Designing a minibinder against cystathionine gamma-synthase

The binder covers a surface of bacterial cystathionine gamma-synthase where loops rich in charged side chains lie beside a helix presenting an aspartate and an alanine. Nothing here is measured: all structures and outcomes are computed predictions.

Target sequence: MKQKTEAIHAGVYQDKTWGSVTTPIYPSSTFTFPKLGEHPVFDYTRSGNPTRAGLEESLAALEGGKVALATSTGMSAITTTLFLFQSGDHVIAGNDIYGGTYRLFDAIMPKMGINFTFVDMRDPDAVRAAIRPETKGLWIETPSNPLLNITDVKAMTAIAREHKLLTIADNTFLSPVFQRPLDLGVDIVLHSTTKYINGHSDVVGGAVIAADPEIGQRVRDAGNAIGTACSPFDAFLVLRGIKTLPVRMAEHARNAQVIAAWLEKHPRVQRVYYPGLDSHPQKALIDQQMLGPGGMLSFDLDADEQQIPAFYGALELFLLAESLGGVESLVEQPWSMSHASMGPDGLAASGITPQTVRVSVGLEATEDLIADLERGFAAIG

Starting binder, 66 residues: DKERLARMIASLSRQIDRVEAIIARYEENVRDGIDVDASRKMIARLRSQLRYLERQREKYEEALAS

This is the structural model for those sequences.
């Protein structure tokens, strides 16, 4: 079954009572037992729910996994996965991961006895040098947010096999359409379903998908114990969004490719970060590992700091907002917005400057988006 | 394209100078015994970024020369 077909049908069951072609929403908190001593398929929504189970089956099919848990947020997916580790464990993470994940790893989890080392995962020798006897995991985010650096996933899983490390990959930026980390040997894939998977800016959600059913069951047990599963209403909306994910990702990438190439030639643009450009320093790895370049790009604006607000202020279609992956185009300044918690020195270490613009390319007409960017550039002279 | 390459090289050089200045500040912390472990970790991150920026500048300098 092709992924485009699975996006429509996986986890969608026919309602046997009324023949609905869409999965019904079951908002019930509890379910009846057939009789004392006989277990129903679902007994309590925190543990399982027919609507959420449909979403979980769809997520597993799209990523090529065996077990999935749909969670209430991307951060709760991350947190649920961290419960696979125990006090005394050490995890190696990319030094250019999402700021919210970094805060959890740096400020919160050490209090629970789980410690992290952040490395440039473009350098496998740096990863190996960070391994300790207590190291139990590698935490991968590729492409990175916001500069779209690529981690060689197979190189990371090779290191993990040598040292018996659990591998976790956040696949939010590319979606299962353009990258399948489980096929590259990763143990667990994470999503913020808030982004492309839902695709309509109306749900916050997350997902954990495992290749190994035993690891997947541990994730589900942890999620049940700490209460991170998403509501049936959110599950319905995310499942609805999935049905168009393959065609939406194709169009996101088509628009982003045209816009990135145009930006690369613009006199107000110093540099463009986009996996679809021949100029990307890791082009060979991208061609080998990814099925498509995605809809996220960044660029460095050629402007003084005082000019930057005028660029953002003139935009009419690109909305100034955090988040990404919706049908509408969004733009933001990671320096002051999504990555501000890193501080100036951490931002410098990550290659982020005030001039860095992150773009979530939506599904608008490409020519209208280019015209909008020209309004931004014109406003700074 | 030569004007664009020159602007890229200049931008990378400014970033390199900024990263080098930050490294010097953390190196001073280490010499003074202030936050030594945290400062060494930041220096390692900054040096990794510095090597990346230098490699990119060299690439553009070669392209400009050809």
């Amino acid at each position: 079954m092709k992924q485009k077909t699975e996006a429509i049908h996986a986890g969608v069951y026919q309602d046997k009572t009324w023949g609905s072609v869409t999965t019904p929403i079951y908002p019930s908190s509890t379910f009846t037992f057939p009789k004392l001593g006989e277990h129903p398929v679902f007994d309590y929504t925190r543990s399982g729910n027919p609507t959420r189970a449909g979403l979980e089956e769809s997520l597993a099919a799209l990523e090529g996994g065996k077990v999935a848990l749909a969670t209430s947020t991307g951060m709760s997916a991350i947190t649920t996965t961290l419960f696979l580790f125990q006090s005394g464990d050490h995890v190696i993470a990319g030094n250019d991961i999402y700021g919210g994940t970094y805060r959890l790893f740096d400020a919160i989890m050490p209090k629970m006895g789980i410690n992290f080392t952040f490395v440039d995962m473009r350098d496998p020798d740096a990863v190996r040098a960070a391994i300790r006897p207590e190291t139990k995991g590698l935490w991968i985010e590729t492409p990175s947010n916001p500069l779209l650096n690529i981690t060689d996933v197979k190189a990371m899983t090779a290191i993990a096999r040598e040292h018996k490390l659990l591998t976790i990959a956040d696949n939010t930026f590319l979606s299962p359409v353009f990258q399948r980390p489980l096929d590259l040997g990763v143990d667990i894939v994470l999503h913020s379903t808030t982004k492309y998977i839902n695709g309509h800016s109306d749900v916050v959600g997350g997902a954990v998908i495992a290749a190994d059913p035993e690891i997947g069951q541990r994730v589900r047990d942890a999620g049940n114990a700490i209460g991170t599963a998403c509501s049936p209403f959110d599950a319905f909306l995310v499942l609805r969004g999935i049905k168009t994910l393959p065609v939406r990702m194709a169009e996101h990438a088509r628009n982003a490719q045209v816009i990135a190439a145009w930006l690369e030639k613009h006199p107000r643009v110093q540099r463009v970060y986009y996996p679809g450009l021949d100029s990307h320093p890791q082009k060979a790895l991208i061609d080998q590992q990814m099925l498509g370049p995605g809809g996220m790009l960044s660029f460095d604006l050629d402007a003084d700091e005082q000019q930057i607000p005028a660029f953002y202020g003139a935009l009419e279609l690109f909305l100034l907002a955090e988040s990404l992956g919706g049908v509408e185009s969004l733009v933001e300044q990671p320096w002051s917005m999504s990555h501000a918690s890193m501080g100036p020195d951490g931002l410098a270490a990550s290659g982020i400057t005030p001039q860095t613009v992150r773009v979530s390319v939506g599904l608008e007409a490409t020519e209208d988006l280019i015209a909008d960017l020209e309004r931004g550039f014109a406003a700074i002279g | 394209d030569k004007e664009r390459l020159a602007r890229m090289i200049a931008s990378l050089s400014r970033q390199i100078d900024r990263v080098e200045a930050i490294i010097a500040r953390y190196e001073e912390n280490v010499r003074d015994g202030i936050d030594v472990d945290a400062s060494r970790k930041m220096i390692a991150r900054l040096r990794s970024q510095l090597r990346y920026l230098e490699r990119q500048r060299e690439k553009y300098e070669e392209a400009l020369a050809s």

At the start, binder Ile22, Arg25, Tyr26 and Met42 gather around target Asp345, while binder Arg45, Leu46 and Gln49 cover target Ala349. The binder's second helix continues past target Asp120, Arg122 and Pro281. Each candidate modifies the working design, meaning the best one so far.

Problem: Binder Gln56, in the second helix, rests against target Pro281. Is Gln56 to Tyr harmful or helpful?

Solution: Helpful, the prediction says, and it is kept. Tyr56 touches both Pro281 and target Arg271, although binder Tyr52 loses its hydrogen bond to that arginine. The ring probably offers a broader packing surface.

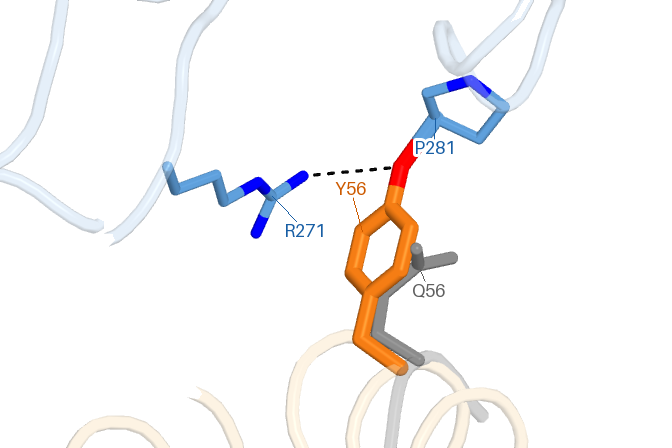
Gln56 to Tyr beside target Arg271 and Pro281, with the old side chain gray, the new one orange and target residues blue. Dashes in these pictures mark polar contacts in a single prediction; the text counts only contacts that most of the models share.

Problem: In the first helix, binder Arg7 forms a salt bridge with target Asp302, and Ile22 lies against target Asp345. Do Arg7 to Ser and Ile22 to Lys leave binding unchanged?

Solution: No, predicted binding falls sharply, and both are dropped. The candidate cannot be placed reliably on the target. Losing either the charge pair or the branched hydrophobic side chain could be responsible.

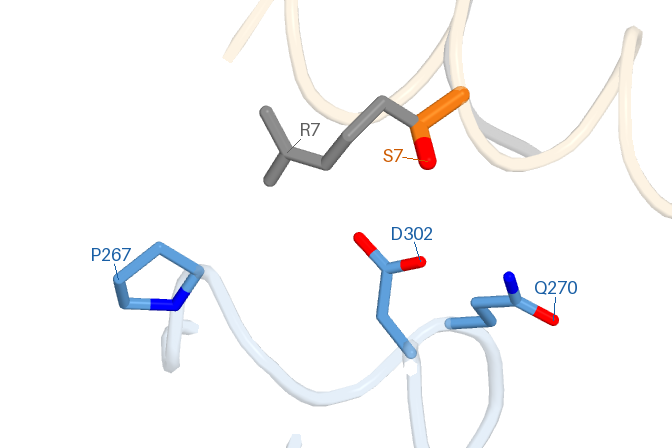
Arg7 to Ser, overlaid on the earlier pose, near target Pro267, Gln270 and Asp302.

Problem: Also in the first helix, binder Leu12 grazes target Arg271, and Gln15 just reaches target Asp300 and Thr353. Do Leu12 to Tyr and Gln15 to Asp reduce affinity?

Solution: No, they raise predicted affinity, and both are carried forward. Tyr12 lies against Arg271, on a target strand, and Asp15 forms a salt bridge with it. Binder Gln49 and Tyr52 also gain hydrogen bonds to the target's Arg122 loop. These gains seem to outweigh repulsion between Asp15 and Asp300, though neither substitution can be credited alone.

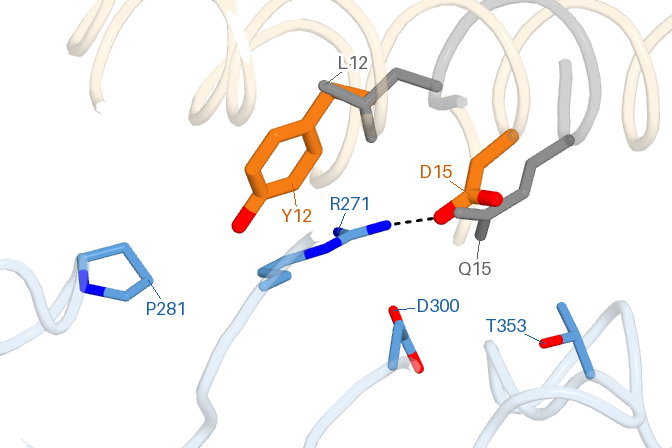
Leu12 to Tyr and Gln15 to Asp with target Arg271, Pro281, Asp300 and Thr353.

Problem: Binder Gln49, in the second helix, hydrogen bonds to target Arg122 and touches Ala349. Would the Gln49 to Phe candidate bind more weakly than the working design, or more strongly?

Solution: Far more weakly, by prediction, so Gln49 stays. No dependable bound arrangement emerges. Phenylalanine cannot supply the hydrogen bond and may be too bulky here.

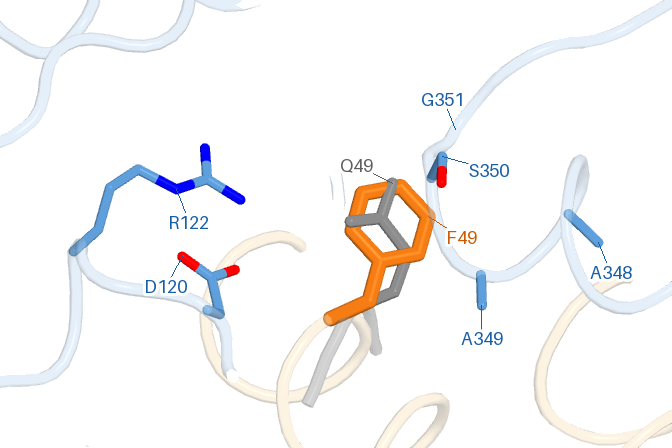
Gln49 to Phe among target Asp120, Arg122, Ala349 and Ser350.

Problem: Binder Tyr12 leans on target Arg271. Is Tyr12 to Phe expected to increase affinity?

Solution: No, a decrease is expected, and tyrosine stays. The ring still meets Arg271, but hydrogen bonds vanish from binder Arg7 to the target's Glu264 backbone and from binder Tyr56 to target Arg122. The hydroxyl may help seat the binder, though its local contacts do not show how.

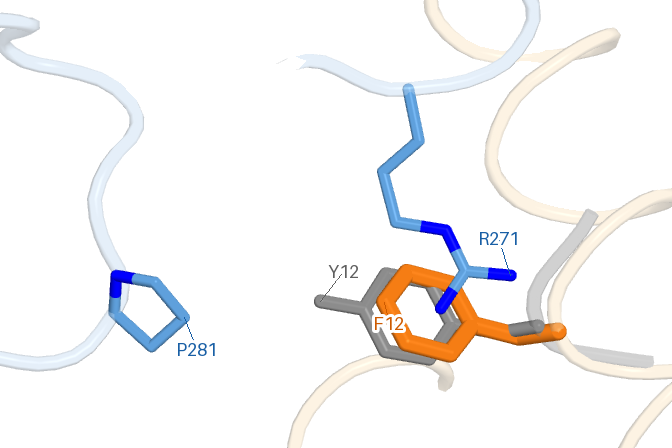
Tyr12 to Phe beside target Arg271 and Pro281.

Problem: Binder Lys59, late in the second helix, touches target Pro281 and hydrogen bonds to its backbone. Is Lys59 to Trp harmful or helpful?

Solution: Harmful, as modelled, and it is set aside. Tryptophan rests on target Ser279 instead, which probably does not repay the lost contact with Pro281.

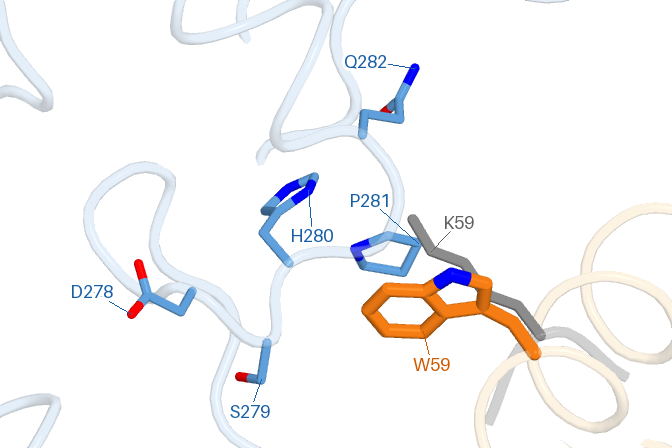
Lys59 to Trp along target residues Asp278 through Gln282.

Problem: Binder Ser11, in the first helix, hydrogen bonds to target Arg271. Does Ser11 to Tyr leave binding unchanged?

Solution: No, computed binding drops steeply, so serine remains. Tyrosine contacts target Gln270 and Arg271 and hydrogen bonds to Asp300. However, binder Asp15 loses its salt bridge, and binder Arg4 and Arg7 lose contacts with target Glu264. The large ring seems to win its contacts by displacing more useful ones.

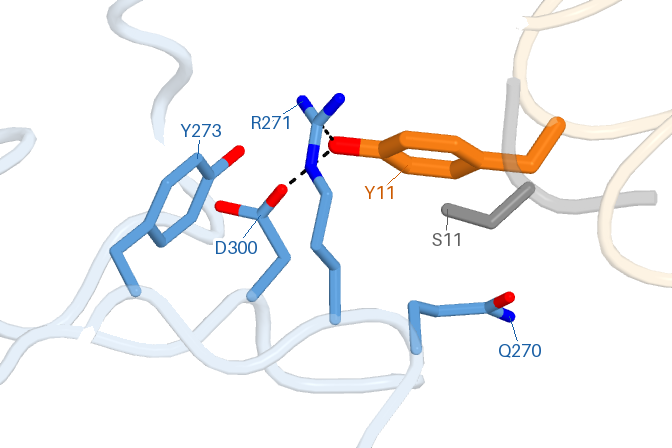
Ser11 to Tyr with target Gln270, Arg271, Tyr273 and Asp300.

Problem: Binder Ile22 sits against Asp345 on the target helix. Does Ile22 to Arg reduce affinity?

Solution: Yes, it greatly reduces predicted affinity and is discarded. The binder finds no convincing placement. A positive charge near aspartate looks attractive, yet both candidates carrying one here fare badly, suggesting that this position needs compact hydrophobic packing.

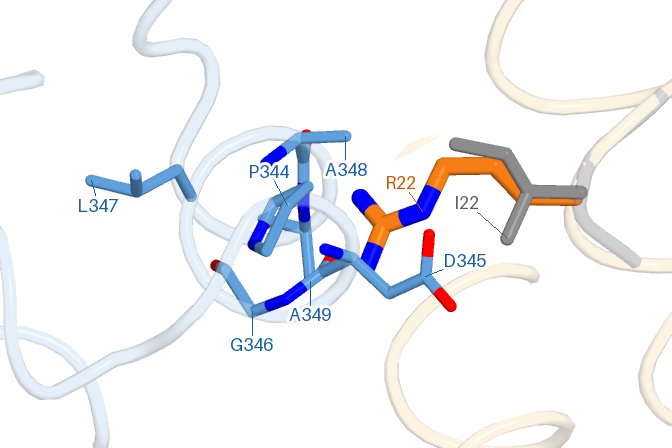
Ile22 to Arg, overlaid on the earlier pose, beside target Pro344 through Ala349.

Problem: Binder Arg7 now hydrogen bonds to the backbone of target Glu264. Is Arg7 to Asn expected to increase affinity?

Solution: No, it is expected to lower it, and arginine is retained. Asparagine makes no lasting target contact, probably because it is too short to reach.

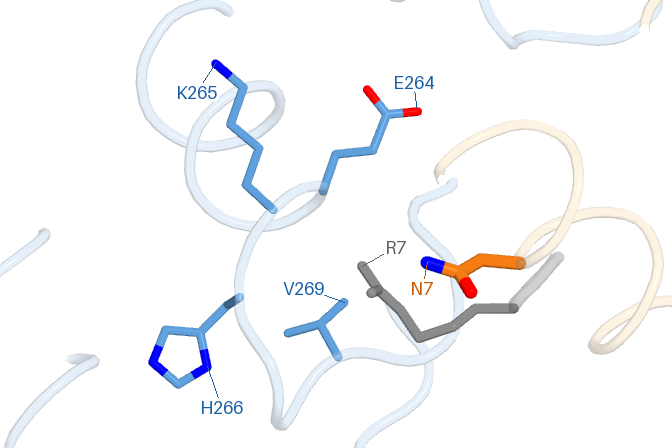
Arg7 to Asn near target Glu264, Lys265, His266 and Val269.

Problem: Binder Met8, early in the first helix, only brushes target Gln270 and Ser279. Would the Met8 to Pro candidate bind more weakly or more strongly?

Solution: More strongly, by prediction, and it becomes the working design. Pro8 contacts target Arg271, binder Arg7 gains hydrogen bonds to the backbone of target His266 and Val269, and binder Tyr60 meets Ser279. Proline usually disrupts helices, but here it may adjust the helix's approach favorably.

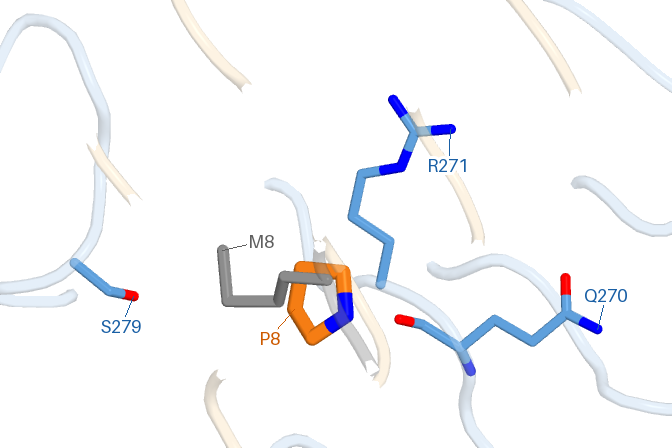
Met8 to Pro with target Gln270, Arg271 and Ser279.

Problem: Binder Lys41, in the second helix, has no consistent partner on the target. Is Lys41 to Tyr harmful or helpful?

Solution: Very harmful, as modelled, so lysine stays. Tyrosine hydrogen bonds to the backbone of target Phe118. Meanwhile binder Arg45 switches its hydrogen bond from target Ser350 to Asn95, and binder Ser11 loses its bond to Arg271. The new contact may pull the binder out of position.

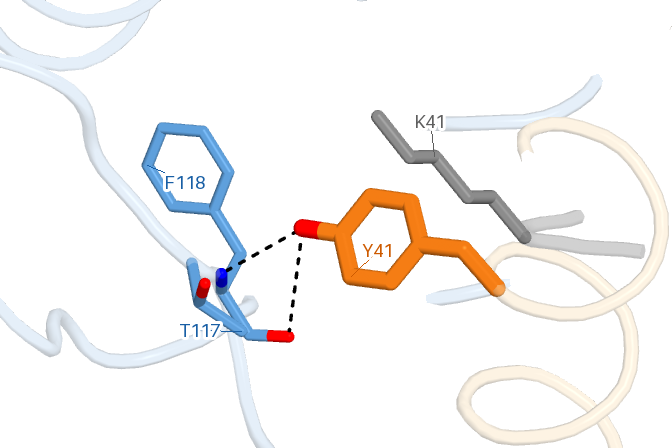
Lys41 to Tyr beside target Thr117 and Phe118.

Problem: In the second helix, binder Tyr52 and Lys59 touch target Arg122 and Pro281 respectively, each hydrogen bonding to its partner's backbone. Do Tyr52 to Phe and Lys59 to Gln leave binding unchanged?

Solution: No, predicted binding goes up, and both are kept. Phe52 spreads across target Asp120, Arg122 and Asp123, while Gln59 stays against Pro281. Packing may matter more here than the two lost hydrogen bonds, though the substitutions' separate effects are unknown.

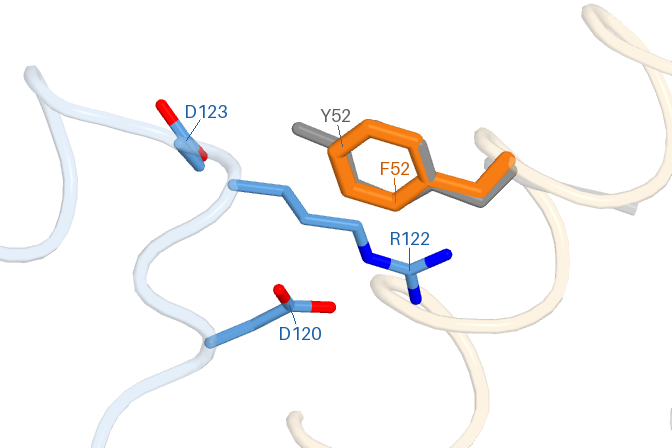
Tyr52 to Phe with target Asp120, Arg122 and Asp123.

Problem: Neither Asp17, in the binder's first helix, nor its Lys41 keeps contact with the target. Do Asp17 to Ala and Lys41 to Tyr reduce affinity?

Solution: Yes, predicted affinity falls, and neither is adopted. Ala17 finds no partner, while Tyr41 reaches target Thr117 and Phe118. Binder Arg45 again trades Ser350 for Asn95, and Ile22 leaves target Asp345. The repeated switch suggests that the tyrosine is responsible, but alanine's share is not isolated.

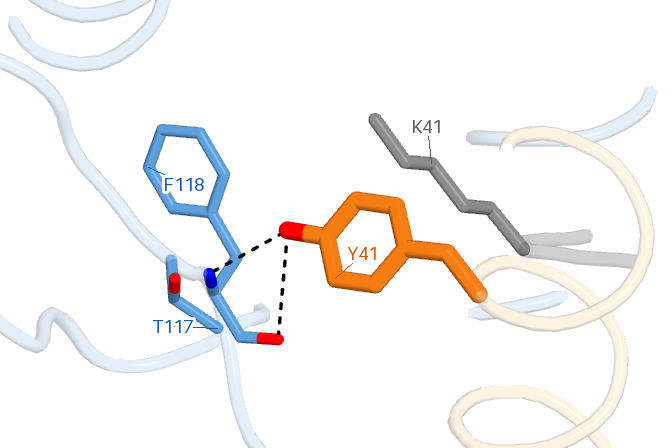
Lys41 to Tyr near target Thr117 and Phe118.

The best design overall combines Met8 to Pro, Leu12 to Tyr, Gln15 to Asp, Tyr52 to Phe, Gln56 to Tyr and Lys59 to Gln. It ranks far above the start, with a confidently predicted interface.

Final sequence: DKERLARPIASYSRDIDRVEAIIARYEENVRDGIDVDASRKMIARLRSQLRFLERYREQYEEALAS

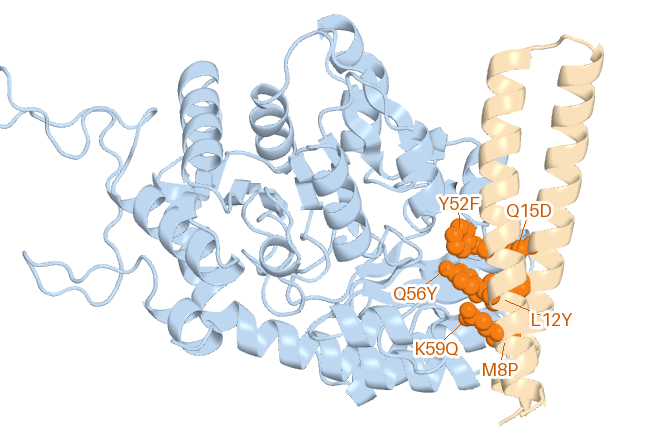
The final complex, with the target pale blue, the binder pale orange and side chains that differ from the start as orange spheres.

On the binder's first helix, the predictions favor surrounding target Arg271 with a small hydrogen bonding Ser11, an aromatic Tyr12 that keeps its hydroxyl, and an acidic Asp15. They also favor a long Arg7 reaching the target backbone, with Pro8 beside it. Hydrophobic Ile22 covers target Asp345, while binder Arg25 and Tyr26 supply its polar partners.

On the second helix, they favor polar Gln49 between target Arg122 and Ala349, aromatic rings at binder positions 52 and 56 against the target loops, and a side chain at 59 that stays on target Pro281. They argue against positive charge at binder position 22, a short side chain at 7, and bulky rings at 11, 41, 49 or 59.